Mutating a minibinder against a Candida glutaredoxin-like protein

The target was a glutaredoxin-like protein from Candida, and the sequence used may cover just one domain of it.

Target sequence: MQESSSDNMISMLTLKTITRGICNQARFKSTVSLKFFTKANCMLCTNANEILQQAISSPTVDQINLDLTKIDIMDPKNKEWFDKYCYDAPVLHIESPQDKVLKKHMHYFDKKQLVKDFQELESRNEST

The starting design was a 64-residue minibinder: GSSSEEEERRKRLKKELKELIKKVKAHPGIPPKVARALEEAYNDENMDNDYAELIIKKVQKDLA

The site on the target combined helical residues (Phe82, Asp83, Cys86, Tyr87 and Asp88), strand residues (Lys39 and Ala40) and loop residues (Asn41, Met74, His107 and Tyr108). The binder faced it with its second and third helices and the loop between them.

A script chose the mutations, and each variant was built on and compared with the current lead, initially the starting design. Every structure and outcome here came from computer prediction, with nothing measured in a laboratory.

1. E40D, in the binder's second helix, was computed to be unfavorable. Glu40 had formed a salt bridge with the target's Lys39, and with aspartate there the binder could no longer be placed reliably. Aspartate keeps the charge but is one carbon shorter and less suited to a helix, so reach or helix stability may have suffered.

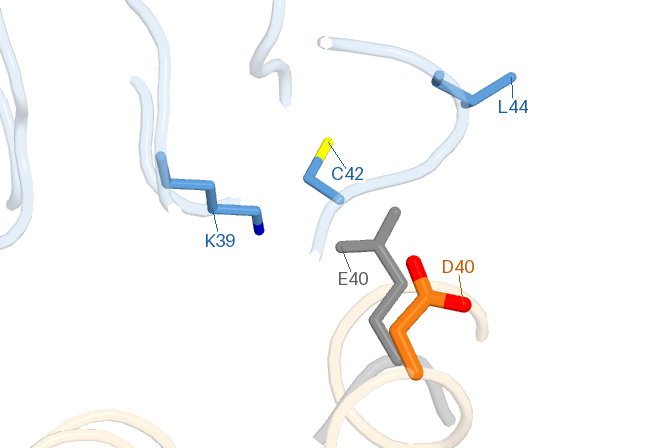
E40D overlaid on the earlier design's pose near the target's Lys39, Cys42 and Leu44, with the old side chain gray, the new one orange and target residues blue. In every panel, a dashed line is a polar contact in that particular model; a bond that most other predictions lack is treated as absent in the text.

2. S4P, in the first helix, made no real difference to the prediction. Neither serine nor proline kept up contact with the target, though the binder's Lys58 picked up a contact with the target's Tyr87. Proline is often tolerated near the start of a helix, which may explain the indifference. The mutation was not kept.

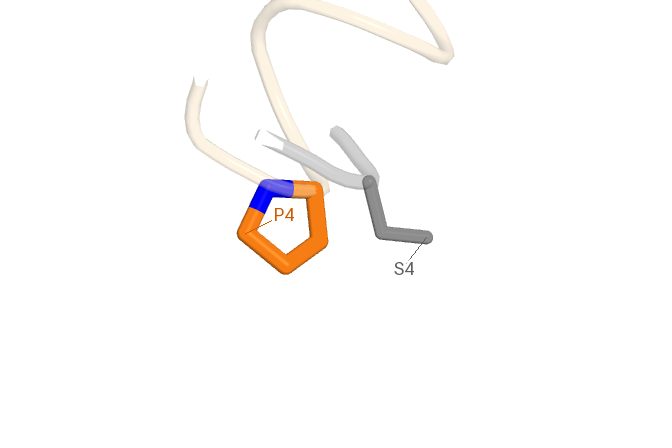
S4P, with no target residue near enough to draw.

3. The pair R36W and K58A was expected to hurt badly. Arg36, in the second helix, had only grazed the target's His107, while Lys58, in the third, had lain against the target's Phe82, Asp83 and Cys86. The variant had no dependable binding position. Alanine removes most of the lysine's contact surface and tryptophan adds considerable bulk, but the two effects could not be separated.

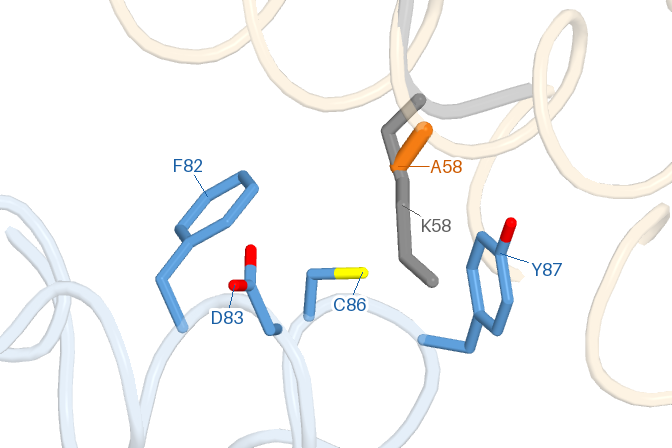
K58A beside the target's Phe82, Asp83, Cys86 and Tyr87.

4. V59W was computed to be strongly unfavorable. Val59, in the third helix, had rested against the target's Tyr87, along with the binder's Lys33, Val34, Ala37 and Ile55. With tryptophan, the arrangement of the complex became uncertain. A large double ring probably crowded the space that these residues made for the tyrosine.

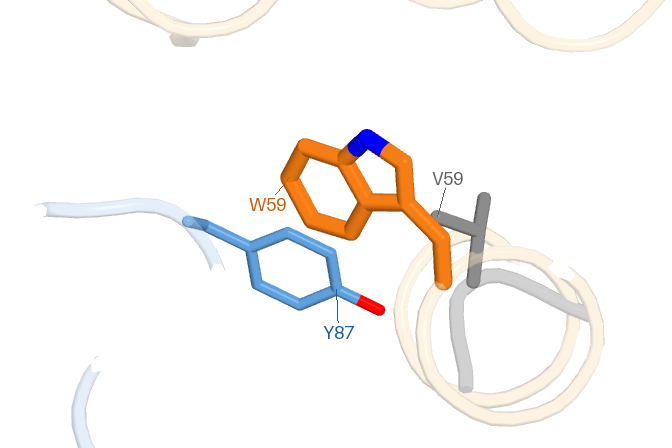
V59W next to the target's Tyr87.

5. E40Y was also expected to hurt. It removed the carboxylate that had paired with the target's Lys39, and no clear binding mode emerged. Taken with E40D, this suggested that the position needed glutamate's combination of length and charge, since neither a shorter acid nor a long neutral ring could stand in for it.

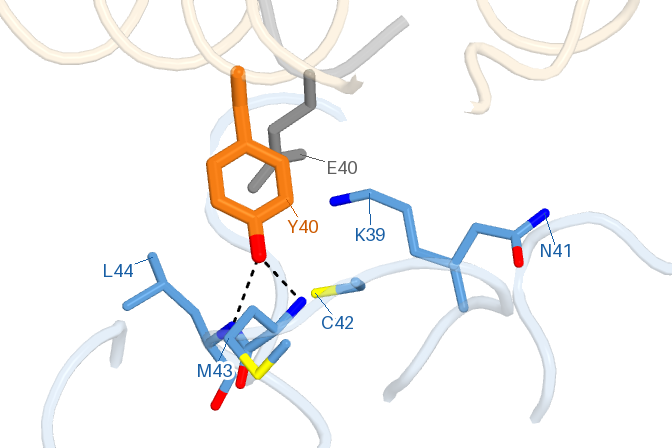
E40Y with the target's Lys39, Asn41, Cys42, Met43 and Leu44.

6. Together, R36A and D62L were computed to be unfavorable. Arg36 had made only marginal contact with the target's His107, and Asp62, late in the third helix, had hydrogen-bonded to the target's Tyr87. The variant's placement was unreliable. Leucine's side chain cannot form that bond, and alanine lacks arginine's reach and charge, so either loss could have mattered.

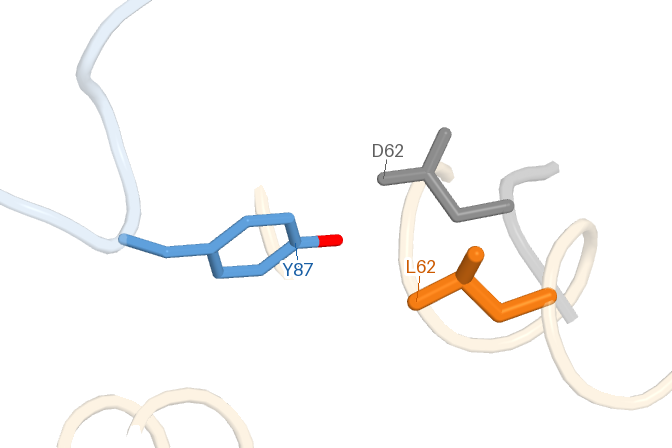
D62L near the target's Tyr87.

7. K58W on its own was expected to hurt severely. The lysine's contacts with the target's Phe82, Asp83 and Cys86 gave way to an ill-defined complex. Lysine offers a slender, flexible carbon chain for nonpolar neighbors and a positive tip that suits a nearby acid. Tryptophan offers neither, which may have outweighed its larger surface.

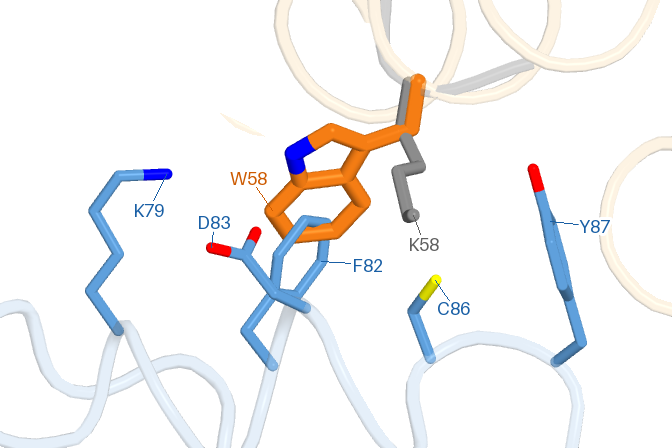
K58W superimposed on the earlier design's pose, with the target's Lys79, Phe82, Asp83, Cys86 and Tyr87.

8. Combining R36L with V59P was computed to be highly unfavorable. Arg36 had brushed the target's His107 and Val59 had touched its Tyr87, but the variant could not be positioned with any certainty. Proline this far into a helix breaks the backbone hydrogen bonding, making it a plausible culprit, although a share for R36L could not be excluded.

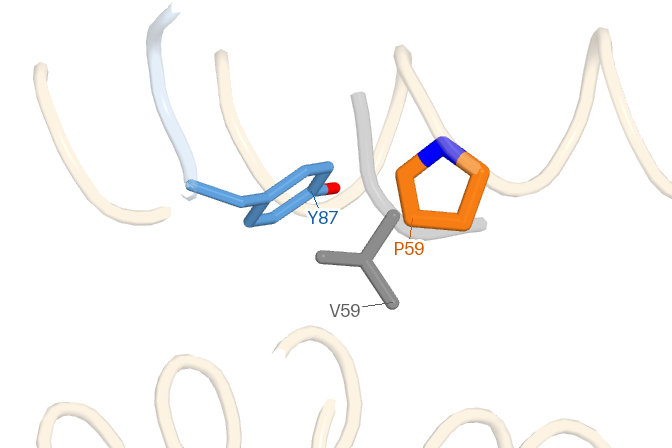
V59P beside the target's Tyr87.

9. A37Q, in the second helix, was expected to hurt. Ala37 had sat against the target's Tyr87, and glutamine left the binding position in doubt. An alanine in contact with a ring implies a close approach, so there was probably little room for a longer, polar side chain.

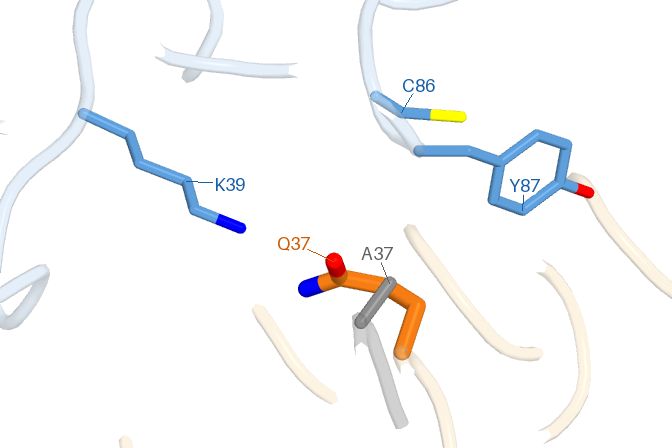
A37Q with the target's Lys39, Cys86 and Tyr87.

10. N46T, in the loop between the second and third helices, was computed to be about neutral. Asn46 had scarcely reached the target's Asn41, whereas threonine hydrogen-bonded to it, and the binder's Ile55 gained contact with the target's Phe82. An exposed hydrogen bond competes with water and may bring little net benefit. The current lead stayed as it was.

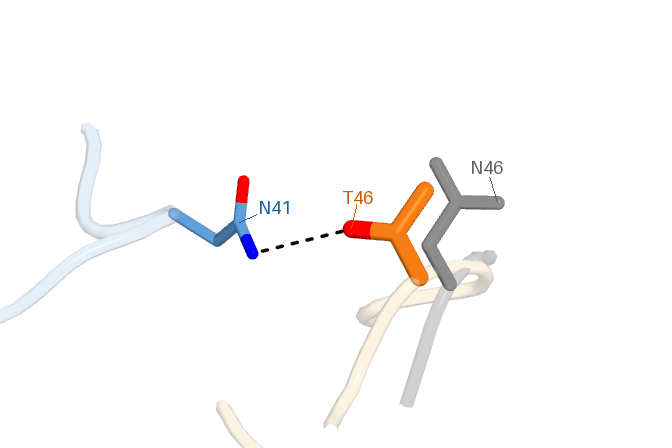
N46T near the target's Asn41.

11. L54F, in the third helix, was computed to be unfavorable. Leu54 had leaned on the target's Phe82, and the phenylalanine variant found no convincing position on the target. Aromatic rings often pair well, but here the extra bulk may have kept the helices from approaching closely.

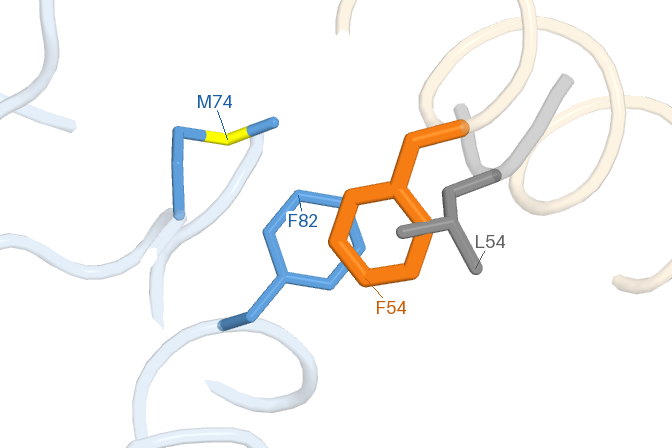
L54F facing the target's Met74 and Phe82.

12. L54Y with D62I was expected to hurt a great deal. The mutations replaced the leucine touching the target's Phe82 and the aspartate bonded to its Tyr87, and the modelled complex became unreliable. This was consistent with a ring being too large at position 54, though the lost hydrogen bond may also have contributed.

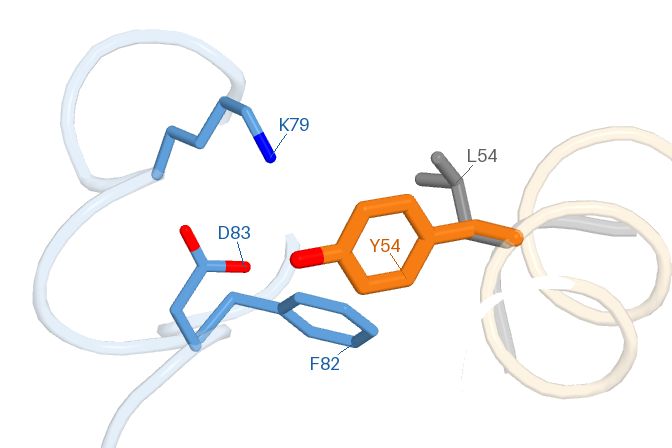
L54Y laid over the earlier design's pose, near the target's Lys79, Phe82 and Asp83.

13. I55S and K58L, both in the third helix, were computed to be very unfavorable together. Ile55 had contacted the target's Cys86 and Tyr87, and Lys58 its Phe82, Asp83 and Cys86. No trustworthy placement remained. Serine gives up nonpolar surface and leucine gives up a charge, and this variant alone could not show which mattered more.

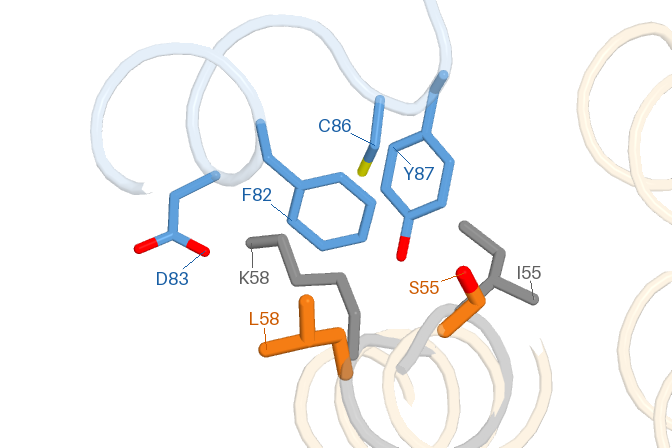
I55S and K58L overlaid on the earlier design's pose, with the target's Phe82, Asp83, Cys86 and Tyr87.

14. K58L alone was likewise expected to hurt badly. Replacing the lysine that spanned the target's Phe82, Asp83 and Cys86 again left the complex unresolved, so I55S was not needed to explain the previous result. With both leucine and tryptophan faring poorly, hydrophobic surface seemed insufficient here. Lysine's flexibility and its charge near Asp83 were the likely missing features.

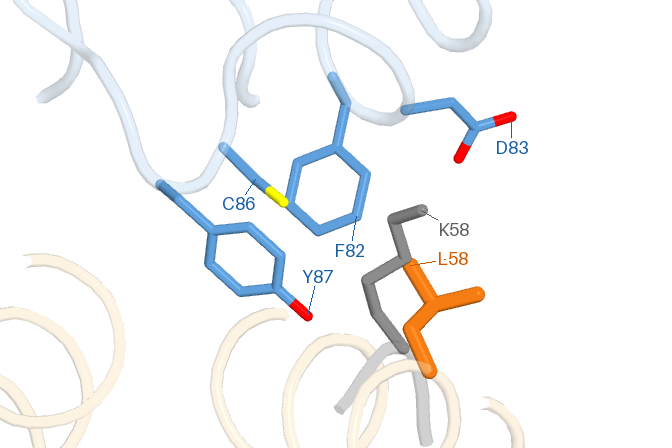
K58L superimposed on the earlier design's pose, beside the target's Phe82, Asp83, Cys86 and Tyr87.

15. P31Q, in the loop just before the second helix, was computed to be strongly favorable, and the variant became the current lead. Neither residue made lasting contact with the target, yet the interface shifted. The binder's Glu40 traded its salt bridge with Lys39 for a hydrogen bond to the target's His107, and the binder's Asp48 settled against the target's Asn41 and hydrogen-bonded to it. Meanwhile, the binder's Ile55 drew back from Cys86 and its Asp62 lost the bond to Tyr87. Removing proline's backbone constraint may have let the helix seat differently, but the contacts did not establish a cause.

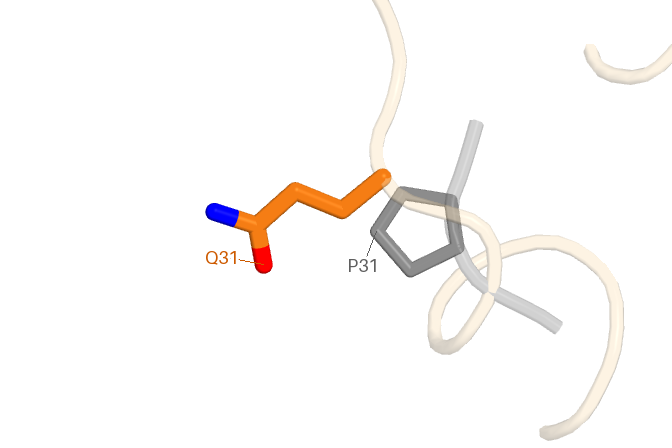
P31Q, with no target residue close enough to be shown.

16. I55L was expected to help, and it joined P31Q in the current lead. In the shifted interface, Ile55 had only skimmed the target's Phe82 and Cys86, whereas leucine made contact with its Tyr87. The binder's Asp62 regained its hydrogen bond to that tyrosine, while Lys58 lost a contact with it. Leucine is the same size as isoleucine but branches farther from the backbone, which probably suited the space beside the ring.

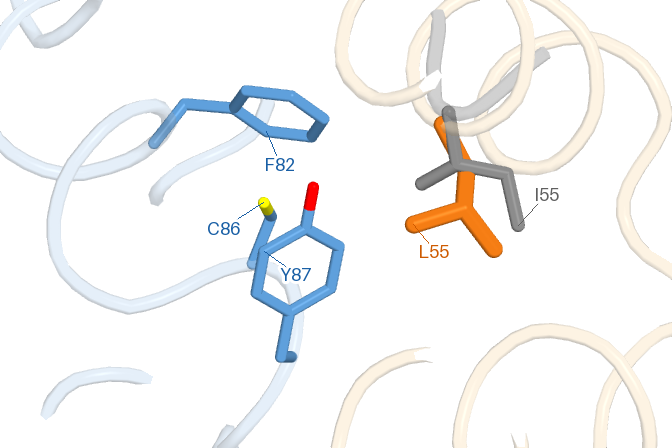
I55L among the target's Phe82, Cys86 and Tyr87.

17. Y51F and L54A, both in the third helix, were computed to be favorable as a pair, and both were carried forward. Tyr51 had touched the target's Lys39, Met74 and Phe82 and hydrogen-bonded to the backbone of its Cys86. Phenylalanine kept the ring contacts without the bond. Leu54 had touched Met74 and Phe82, and alanine retained only Phe82. The binder's Arg36 also gained a hydrogen bond to the target's His107. Trimming the side chains may have allowed a closer fit, in line with the poor showing of rings at position 54, but neither mutation could be credited individually.

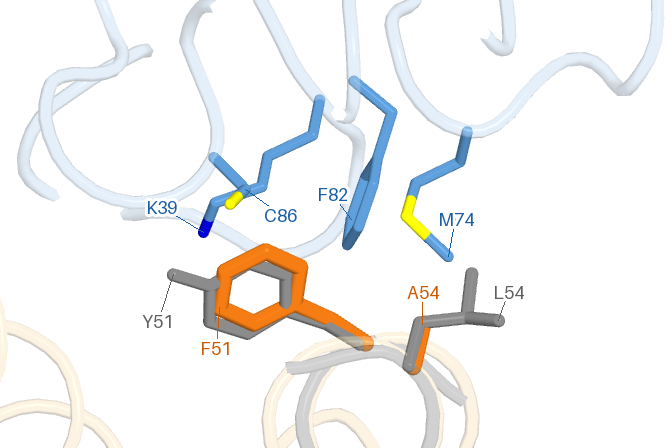
Y51F and L54A with the target's Lys39, Met74, Phe82 and Cys86.

18. R36L together with L55F was expected to hurt heavily. In the current lead, Arg36 formed a salt bridge with the target's Asp88, hydrogen-bonded to the backbone of Tyr87, and both lay against and hydrogen-bonded to His107. Leucine kept none of this. At position 55, phenylalanine contacted the target's Phe82 and Cys86 instead of Tyr87. The binder's Glu40 also lost its bond to His107, and its Asp48 came away from Asn41. The loss of polar contacts probably mattered, though the blame could not be divided between the mutations.

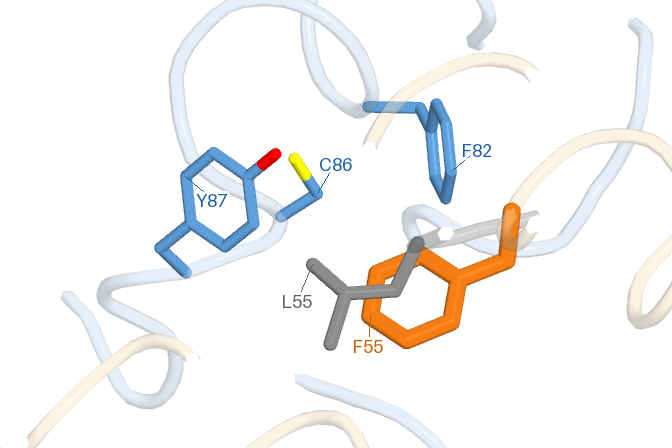
L55F near the target's Phe82, Cys86 and Tyr87.

19. R36H was computed to be unfavorable. Histidine held none of the arginine's contacts with the target's Tyr87, Asp88 and His107. The binder's Asp62 lost its hydrogen bond to Tyr87, and an added contact between its Leu55 and the target's Cys86 did not compensate. Histidine is shorter and usually uncharged, so this single mutation suggested that arginine's reach and positive, hydrogen-bonding tip were what the position required.

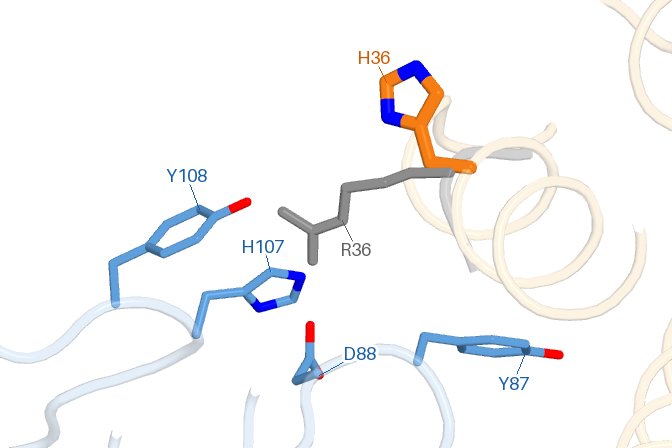
R36H with the target's Tyr87, Asp88, His107 and Tyr108.

The best design overall was variant 17, carrying P31Q, Y51F, L54A and I55L. It was computed to be far more favorable than the starting design, and its interface was predicted with confidence.

Final sequence: GSSSEEEERRKRLKKELKELIKKVKAHPGIQPKVARALEEAYNDENMDNDFAEALIKKVQKDLA

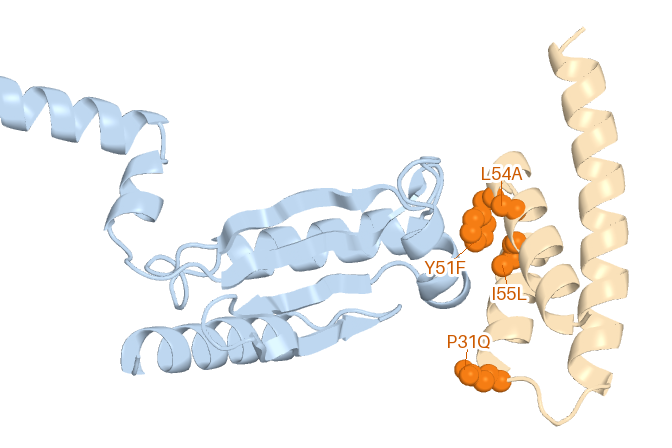
The final complex, with the target pale blue, the binder pale orange and side chains that differ from the start shown as orange spheres.

The predictions favored a binder that enclosed the target's Tyr87 with small or medium nonpolar side chains: Val34, Ala37, Leu55 and Val59. The binder's Lys33 lay alongside the ring and Asp62 supplied a hydrogen bond. On the target's Met74 and Phe82 patch, they favored a ring at binder position 51 paired with a small residue at 54, and a long, flexible, positive Lys58 across the target's Phe82, Asp83 and Cys86.

Around that core, the preferred contacts were polar. The binder's Arg36 and Lys33 paired with the target's Asp88, Arg36 and Glu40 bonded to its His107, and Asp48 bonded to its Asn41. Glutamine was favored over proline at binder position 31, despite making no lasting contact itself.

The predictions argued against larger side chains at binder positions 37 and 59, aromatic rings at 54, and replacing Arg36, Glu40 or Lys58. Proline at 59, serine or phenylalanine at 55 and nonpolar residues at 62 also appeared in unfavorable variants, though only alongside other mutations. Overall, the modelled site rewarded a close fit and well-placed charges over added hydrophobic bulk.